# Reshaping an antibody interface against NFATC1

This site on bovine NFATC1 (nuclear factor of activated T-cells, cytoplasmic 1) is largely polar. Its strands and loops mix acidic, basic and hydroxyl-bearing side chains with a histidine and a few nonpolar patches. A binder has to cover that surface closely while replacing the hydrogen bonds it would otherwise make with water.

Target sequence: PSLPALDWQLPSHSGPYELRIEVQPKSHHRAHYETEGSRGAVKASAGGHPSVQLHGYVESEPLTLQLFIGTADDRLLRPHAFYQVHRITGKTVSTASHEAVVCSTKVLEIPLLPENNMRATIDCAGILKLRNSDIELRKGETDIGRKNTRVRLVFRVHIPQPNGRTLSLQVASNPIECSQRSA

Starting antibody Fv: VH: QVQLQESGPGLVKPSETLSLTCTVSGGSISSYYVHWVRQAPGKGLEWLGVIYWSGDTDYNTPFTSRLTISVDTSKNQFSLKLSSVTAADTAVYYCARGGYRSDWSGYFDYWGQGTLVTVSS VL: EIVLTQSPDFQSVTPKEKVTITCRASQSIGSNIHWYQQKPDQSPKLLIKYASRSFSGIPSRFSGSGSGTDFTLTINSLEAEDAATYYCHQSYSLPYTFGQGTKLEIK

Predicted starting complex, target first:
């Protein structure tokens, strides 16, 4: 069975389950190009990092939280054409993660563990600005990358059901301004 | 039944690179994490790092500049390289199987037998 | 990083007695603790995962309990073959860490 495409609109709540962002990211995070040093992980306003929790899940099996960078200003939520998530490692990161690619979009995979009450701290996610030469523009897009600098963190979880089907939930963060300079 | 076996030189000179291989038999490694753990003579266990099925790695802080963990799925093998070794790196080195992609298990259910590496002139 | 402190470091015990080994974490880790047994010249062997869940094939005399910061491994009628060093291990956050070990001897 295939999982929903990243541009499908998915609910944050279905049946007993709700995927929630318990701690929102700051409204600003300066992204970096590949040729620059990392700007570190996305942070929360009061210090610390964003956190996400799946409510209503009472099973003992761990799940995987997916994270990708989505649009903030488009009519529909979809993967951002100009920014991608990038994995942060090193001594300031305590959360396990690994990268995957889904249809040209980088996705971080992060554990949601029953032993942690299905809650994850997002200290492993940075934002990478793609070079204009590396961007495949969608139909109708032109040189809008300089103006399209707002993103959202988009989280997904896929919950196996007893009947063999999969229930998929999605939640998007408050917008994050990623311009090179303070707006 | 899944088995892990460490192999490599038992003696390494100071400042050189320690290089070990962990060979998995009795099953595929394509969806499992593998951890490396070491134990200095008479001492406790020290986690070195992990490699995920994606090829991504995480290393314990003291080793981030010296340690490389890699995987060769065609050979069912994991590798560890630790550069610039000193006598403090003398230890028994273990590879250990963790969870798999959807499991995220934090415990190590299968361990290799361990291989002693001595760092000496 | 999370420090795990085991107690005691060493214990000499009589067969058939109840033995308790503790592991204290430097911060709350939920139930993300695992227990291993290591006999001389052998690899560690998983006993208990996630604080209280027995691994497959482990004798029922081994049990684990605790959550948060304080964890216990209990051997409810020690057998001579249980002479070994016992380690707790946390998987709550990177880097993973082990306790310093508790050595049990039969006397």

Residues are numbered sequentially along each chain, not by an antibody scheme. All structures and outcomes here are computed predictions, plausible but not verified by experiment. Each variant is built on and compared with the working design, the best one so far.

## Heavy-chain G27F/G98A

Heavy-chain G27F/G98A ranks far lower than the starting design. Neither glycine, in CDR-H1 and CDR-H3 respectively, has a steady target contact, yet the mutated antibody can no longer be placed reliably on the target. Glycine permits tight spaces and unusual backbone angles, so an added side chain may distort either loop. Both glycines stay.

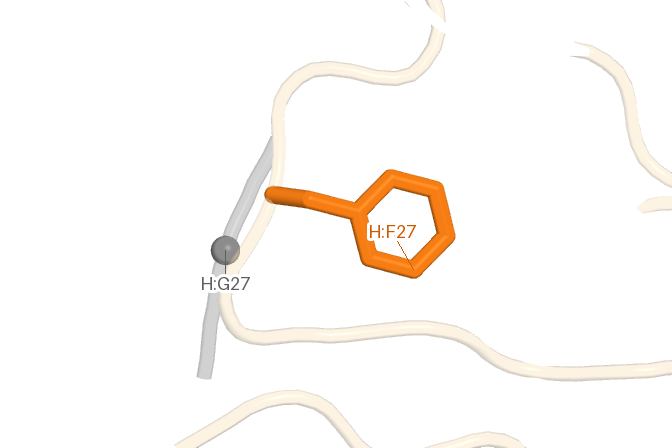
Heavy-chain G27F, with the old binder overlaid on the new pose, the old side chain gray and the new one orange; target residues, blue in other close-ups, are too distant to appear. Each close-up shows one of several predicted models, with close polar atoms joined by dashes; the discussion ignores those that don't recur across predictions.

## Heavy-chain S54T/D56Y and light-chain L94N

Combining heavy-chain S54T/D56Y with light-chain L94N gives a large predicted loss. In the working design, heavy-chain S54 and D56 of CDR-H2 rest against target H98, and D56 also meets target R87 and hydrogen-bonds to the backbone of target E99. Light-chain L94, in CDR-L3, pairs backbone to backbone with target S94.

The variant has no dependable binding geometry and is dropped. Tyrosine may be too bulky for the aspartate's place, but the mutations cannot be judged separately.

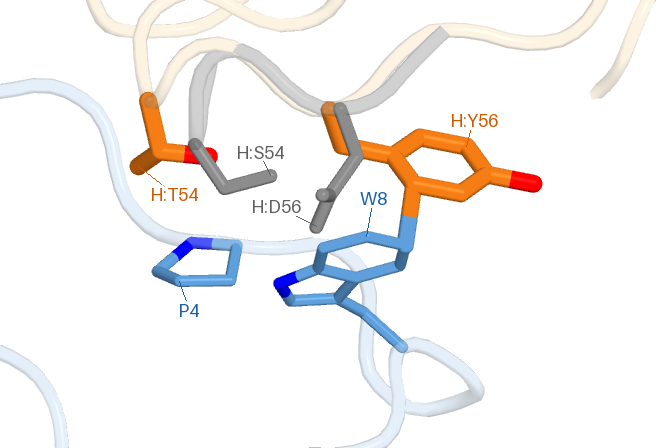
Heavy-chain D56Y and S54T with target P4 and W8, the old binder overlaid on the new pose.

## Heavy-chain R101S/S102R/S105K and light-chain R53K/Y96W

Heavy-chain R101S/S102R/S105K with light-chain R53K/Y96W ranks slightly higher and becomes the working design. In CDR-H3, heavy-chain R101 and S102 only graze the region around target T64, and none of the new residues in this loop makes a steady contact. Light-chain K53 preserves the arginine's salt bridge to target E115, while light-chain position 96 stays unengaged. The contacts do not explain this small gain.

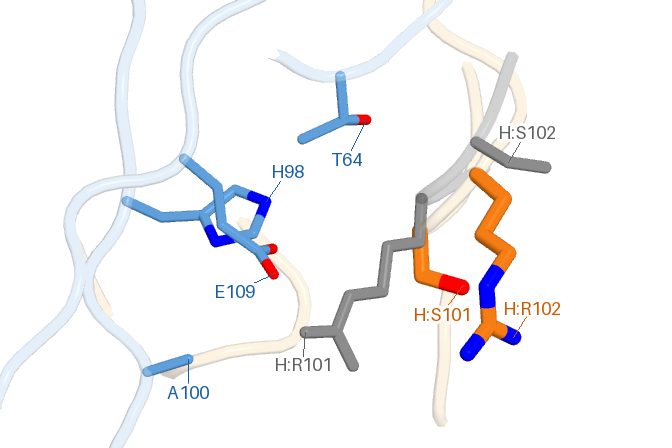
Heavy-chain S102R and R101S with target T64, H98, A100 and E109.

## Heavy-chain D56T and light-chain L94S

Heavy-chain D56T with light-chain L94S is computed to be strongly unfavorable and is discarded. The aspartate lies against target R87 and H98, and the leucine against target S94; their replacements yield no trustworthy pose. Threonine removes a negative charge beside an arginine, and serine gives up nonpolar surface. Since different replacements at this pair of positions fare equally poorly, at least one of the original side chains probably matters.

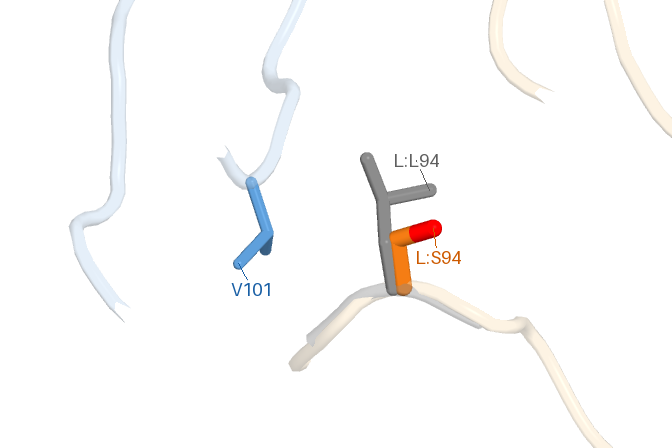
Light-chain L94S with target V101, the old binder overlaid on the new pose.

## Heavy-chain W53Q and light-chain S31N

The variant with heavy-chain W53Q and light-chain S31N is a much poorer predicted binder and is not kept. Heavy-chain W53 lays its ring against target H98, a contact that glutamine loses. Light-chain position 31 only brushes target E115 with either residue.

Farther away, light-chain N32 loses its hydrogen bond to target N116, light-chain K53 loses its salt bridge, and heavy-chain D56 comes close to the like-charged target E99. Removing the ring may let the whole interface shift.

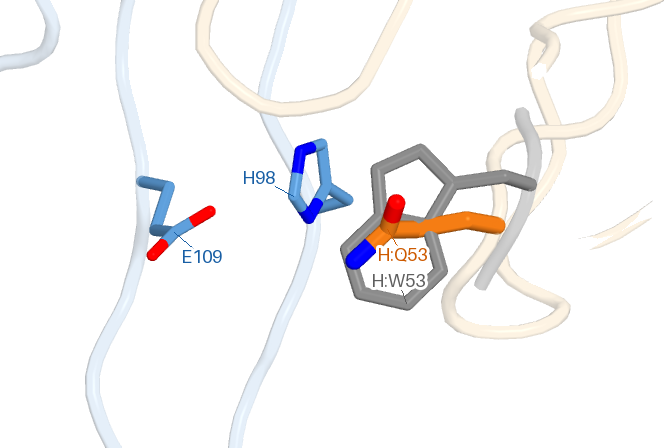
Heavy-chain W53Q with target H98 and E109.

## Heavy-chain W53Y/S101R/R102H/K105R

Heavy-chain W53Y/S101R/R102H/K105R brings a predicted gain, and all four mutations are carried forward. Y53 keeps an aromatic ring against target H98, and its hydroxyl adds a hydrogen bond to target E109. H102 hydrogen-bonds to target T64, where the arginine had no steady partner. Positions 101 and 105 remain unengaged, while light-chain L94 gains contact with target A96.

The new hydrogen bonds suit this polar strand surface and plausibly explain the gain, though neither is tested alone.

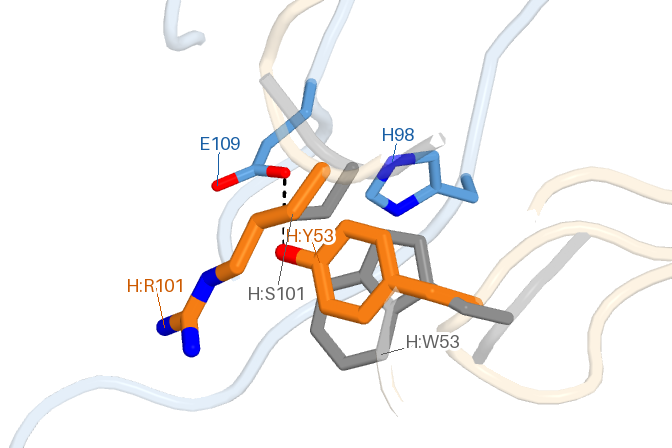
Heavy-chain W53Y and S101R with target H98 and E109.

## Heavy-chain V50I/H102K

Heavy-chain V50I/H102K ranks about level with the working design, which stays in place. Position 50 has no steady target contact either way. K102 gives up the histidine's bond to target T64 and merely skims target P62. Heavy-chain Y33 and W104 also lose hydrogen bonds, but heavy-chain Y52 gains one to the backbone of target S97, and heavy-chain S54 one to target H98. These changes may cancel.

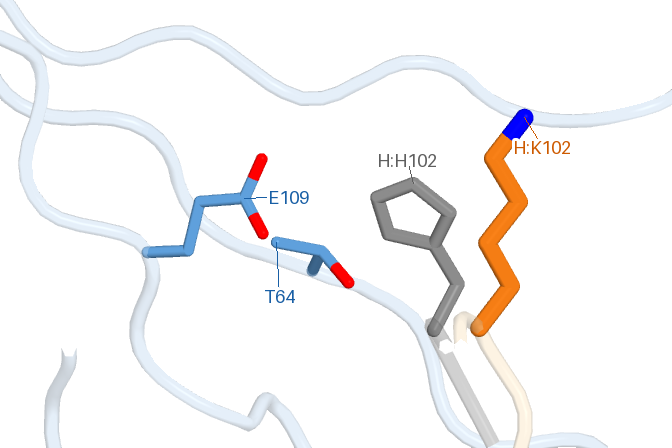
Heavy-chain H102K with target T64 and E109.

## Heavy-chain S54R/H102Y

Heavy-chain S54R/H102Y produces a slight predicted loss and is set aside. R54 exchanges the serine's contact with target H98 for a hydrogen bond to the backbone of target E99. Y102 lies against target T64 but lacks the histidine's hydrogen bond. The larger side chains find partners, but perhaps fit a little less well.

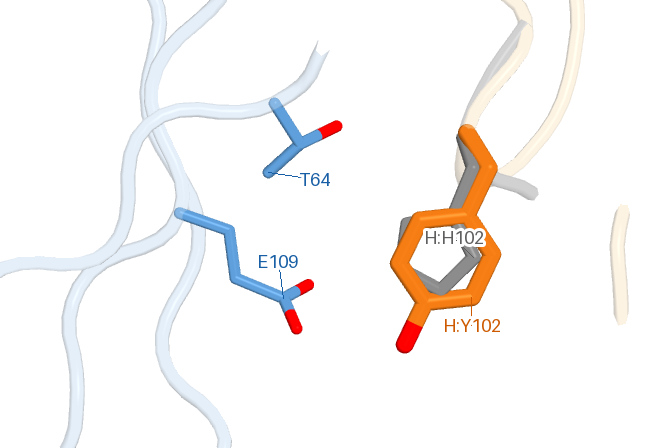
Heavy-chain H102Y with target T64 and E109.

## Heavy-chain H102Y and light-chain K53R/S91Y

With heavy-chain H102Y and light-chain K53R/S91Y, the antibody ranks lower, so the working design stands. Heavy-chain position 102 trades its hydrogen bond to target T64 for a glancing contact, and light-chain position 53 loses its salt bridge to target E115. Light-chain Y91, replacing an unengaged serine, only just reaches target L113. Packing elsewhere is both gained and lost, so the missing polar interactions are a plausible cause.

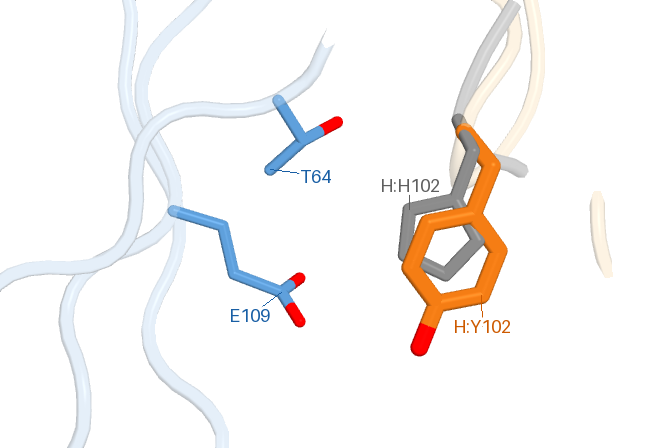
Heavy-chain H102Y shown with target T64 and E109.

## Heavy-chain V34W/V50I/H102K and light-chain S91Y

Heavy-chain V34W/V50I/H102K with light-chain S91Y leaves the ranking essentially unchanged and is not adopted. Here light-chain Y91 settles against target L113 and E115 and hydrogen-bonds to the glutamate. Heavy-chain K102 replaces the bond to target T64 with a salt bridge to target E109, while heavy-chain positions 34 and 50 make no steady contact.

However, light-chain Y50 and K53 both lose their hold on target E115. A new contact may add little when existing ones to the same residue disappear.

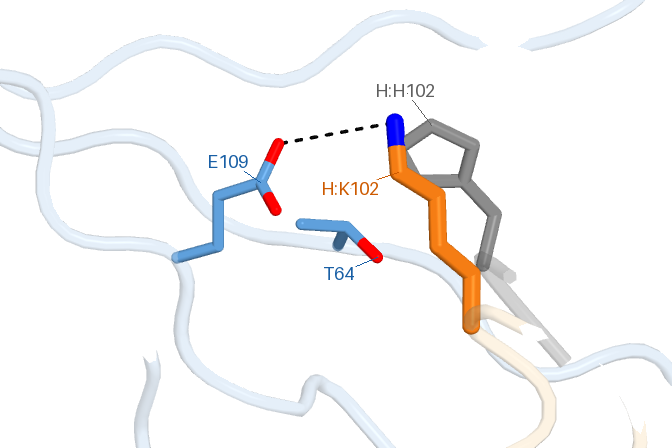
Heavy-chain H102K shown with target T64 and E109.

## Heavy-chain V34W/V50I/G106M and light-chain Y50A/S91Y

Heavy-chain V34W/V50I/G106M with light-chain Y50A/S91Y is computed to be favorable and becomes the working design. Light-chain Y91 again covers target L113 and bonds to target E115. Light-chain A50 retains only a trace of the tyrosine's contact with that glutamate, and the light-chain K53 salt bridge disappears. None of the mutated heavy-chain residues engages the target, but heavy-chain H102 now nestles against target T64 and E109, and heavy-chain R105 bonds to the backbone of target S60.

Unlike the previous variant, this one keeps heavy-chain H102 and adds heavy-chain G106M and light-chain Y50A. Alanine may make room for Y91, or methionine may brace CDR-H3, but the gain belongs to the combination.

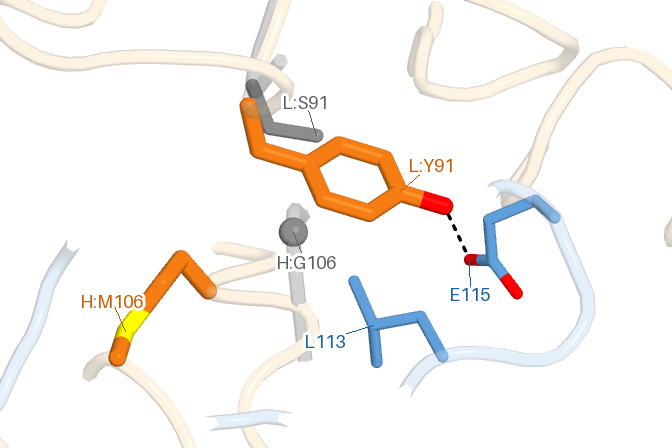
Light-chain S91Y and heavy-chain G106M with target L113 and E115.

## Heavy-chain H102K and light-chain G30Y

Heavy-chain H102K with light-chain G30Y is computed to be roughly neutral, and the working design is retained. The histidine, which now touches target T64 and hydrogen-bonds to target E109, gives way to a lysine that forms a salt bridge with E109. This may be an even trade, since pairing charges requires stripping water from them. Light-chain Y30 only skirts target E115, N116 and N117, adding little to the glycine's faint contact.

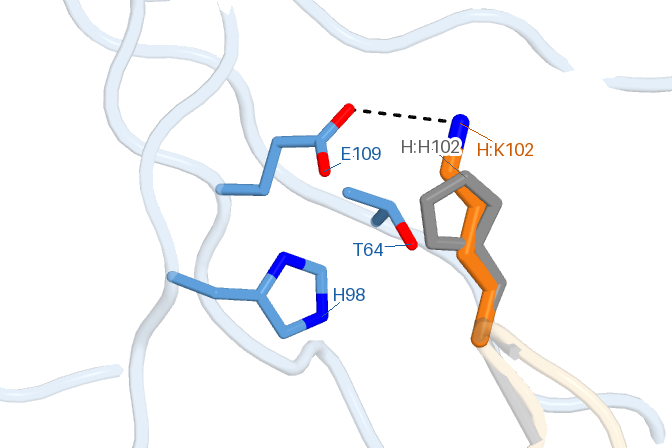
Heavy-chain H102K with target T64, H98 and E109.

## Heavy-chain W104H and light-chain L94H/W96I

Heavy-chain W104H with light-chain L94H/W96I makes a far poorer predicted binder and is rejected. Heavy-chain W104 spans target H98, E109, I110 and P111 and hydrogen-bonds to target T64, while light-chain L94 and W96 both touch target A96. After mutation, the arrangement of the complex is too uncertain to read. Histidine probably cannot cover the tryptophan's broad footprint, although the light-chain mutations may also contribute.

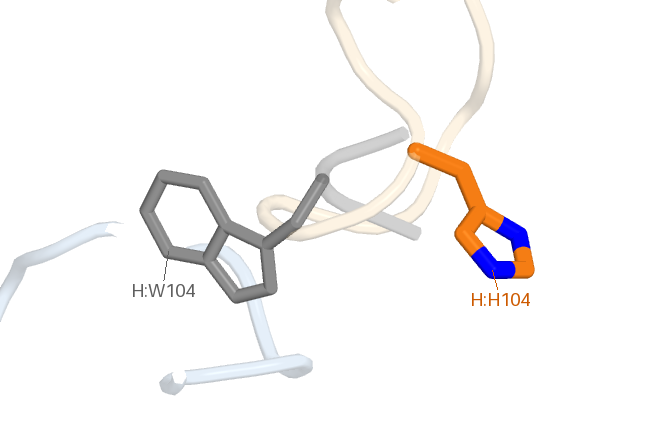
Heavy-chain W104H, with the old binder overlaid on the new pose and no target residue near enough to draw.

## Heavy-chain W34V/H102S/M106A

Heavy-chain W34V/H102S/M106A ranks lower and is not carried forward. S102 only grazes target P62 and T64, losing the histidine's packing and its bond to target E109. New contacts from heavy-chain W104 to target S97 and heavy-chain R105 to target E115 apparently do not compensate. Serine may be too short here, though positions 34 and 106, unengaged before and after, could act indirectly.

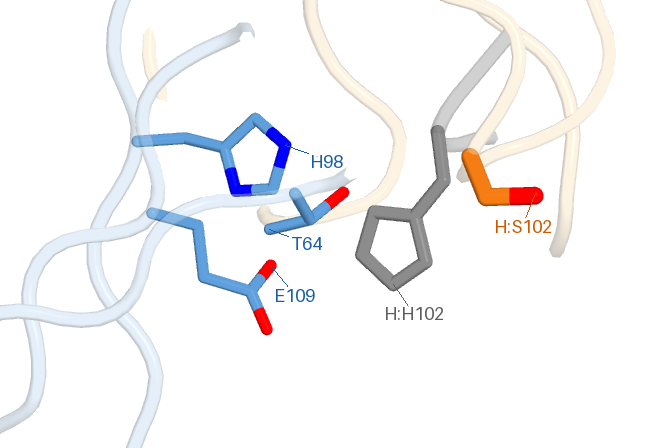
Heavy-chain H102S with target T64, H98 and E109.

## The final design

The best design comes from the variant with heavy-chain V34W/V50I/G106M and light-chain Y50A/S91Y, and it ranks far higher than the start. In all, it carries heavy-chain V34W/V50I/W53Y/S102H/S105R/G106M and light-chain Y50A/R53K/S91Y/Y96W.

Final sequence: VH: QVQLQESGPGLVKPSETLSLTCTVSGGSISSYYWHWVRQAPGKGLEWLGIIYYSGDTDYNTPFTSRLTISVDTSKNQFSLKLSSVTAADTAVYYCARGGYRHDWRMYFDYWGQGTLVTVSS VL: EIVLTQSPDFQSVTPKEKVTITCRASQSIGSNIHWYQQKPDQSPKLLIKAASKSFSGIPSRFSGSGSGTDFTLTINSLEAEDAATYYCHQYYSLPWTFGQGTKLEIK

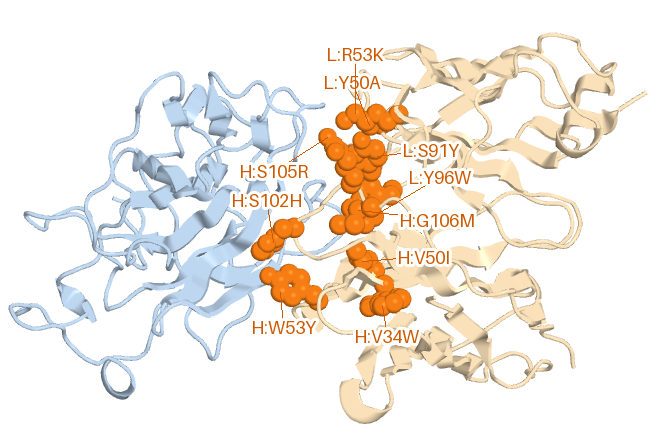
The final complex, with the target pale blue, the binder pale orange and side chains that differ from the start as orange spheres.

## What this target wants from a binder

On the strands, the predictions favor aromatic side chains that also make hydrogen bonds. Heavy-chain Y33, Y52, Y53 and W104 surround target H98, with Y53 bonding to target E109 and W104 to target T64. Acidic heavy-chain D56 and D58 complement target R87. Heavy-chain position 102 appears to suit a polar residue that reaches target T64 or E109, with histidine and lysine faring about equally.

On the loops, the favored design meets target E115 with light-chain Y91 and basic heavy-chain R105, and target N116 with light-chain N32 and Y92. Nonpolar light-chain L94 and W96 cover target A96, and L94 pairs with the backbone of target S94.

The predictions argue against combinations that remove the ring at heavy-chain position 53, shrink heavy-chain W104, put serine or tyrosine at heavy-chain position 102, or replace heavy-chain D56 and light-chain L94. They also disfavor enlarging heavy-chain G27 and G98 together, although neither holds the target. Because every variant changes several residues, these preferences are firmer for combinations than for any single mutation.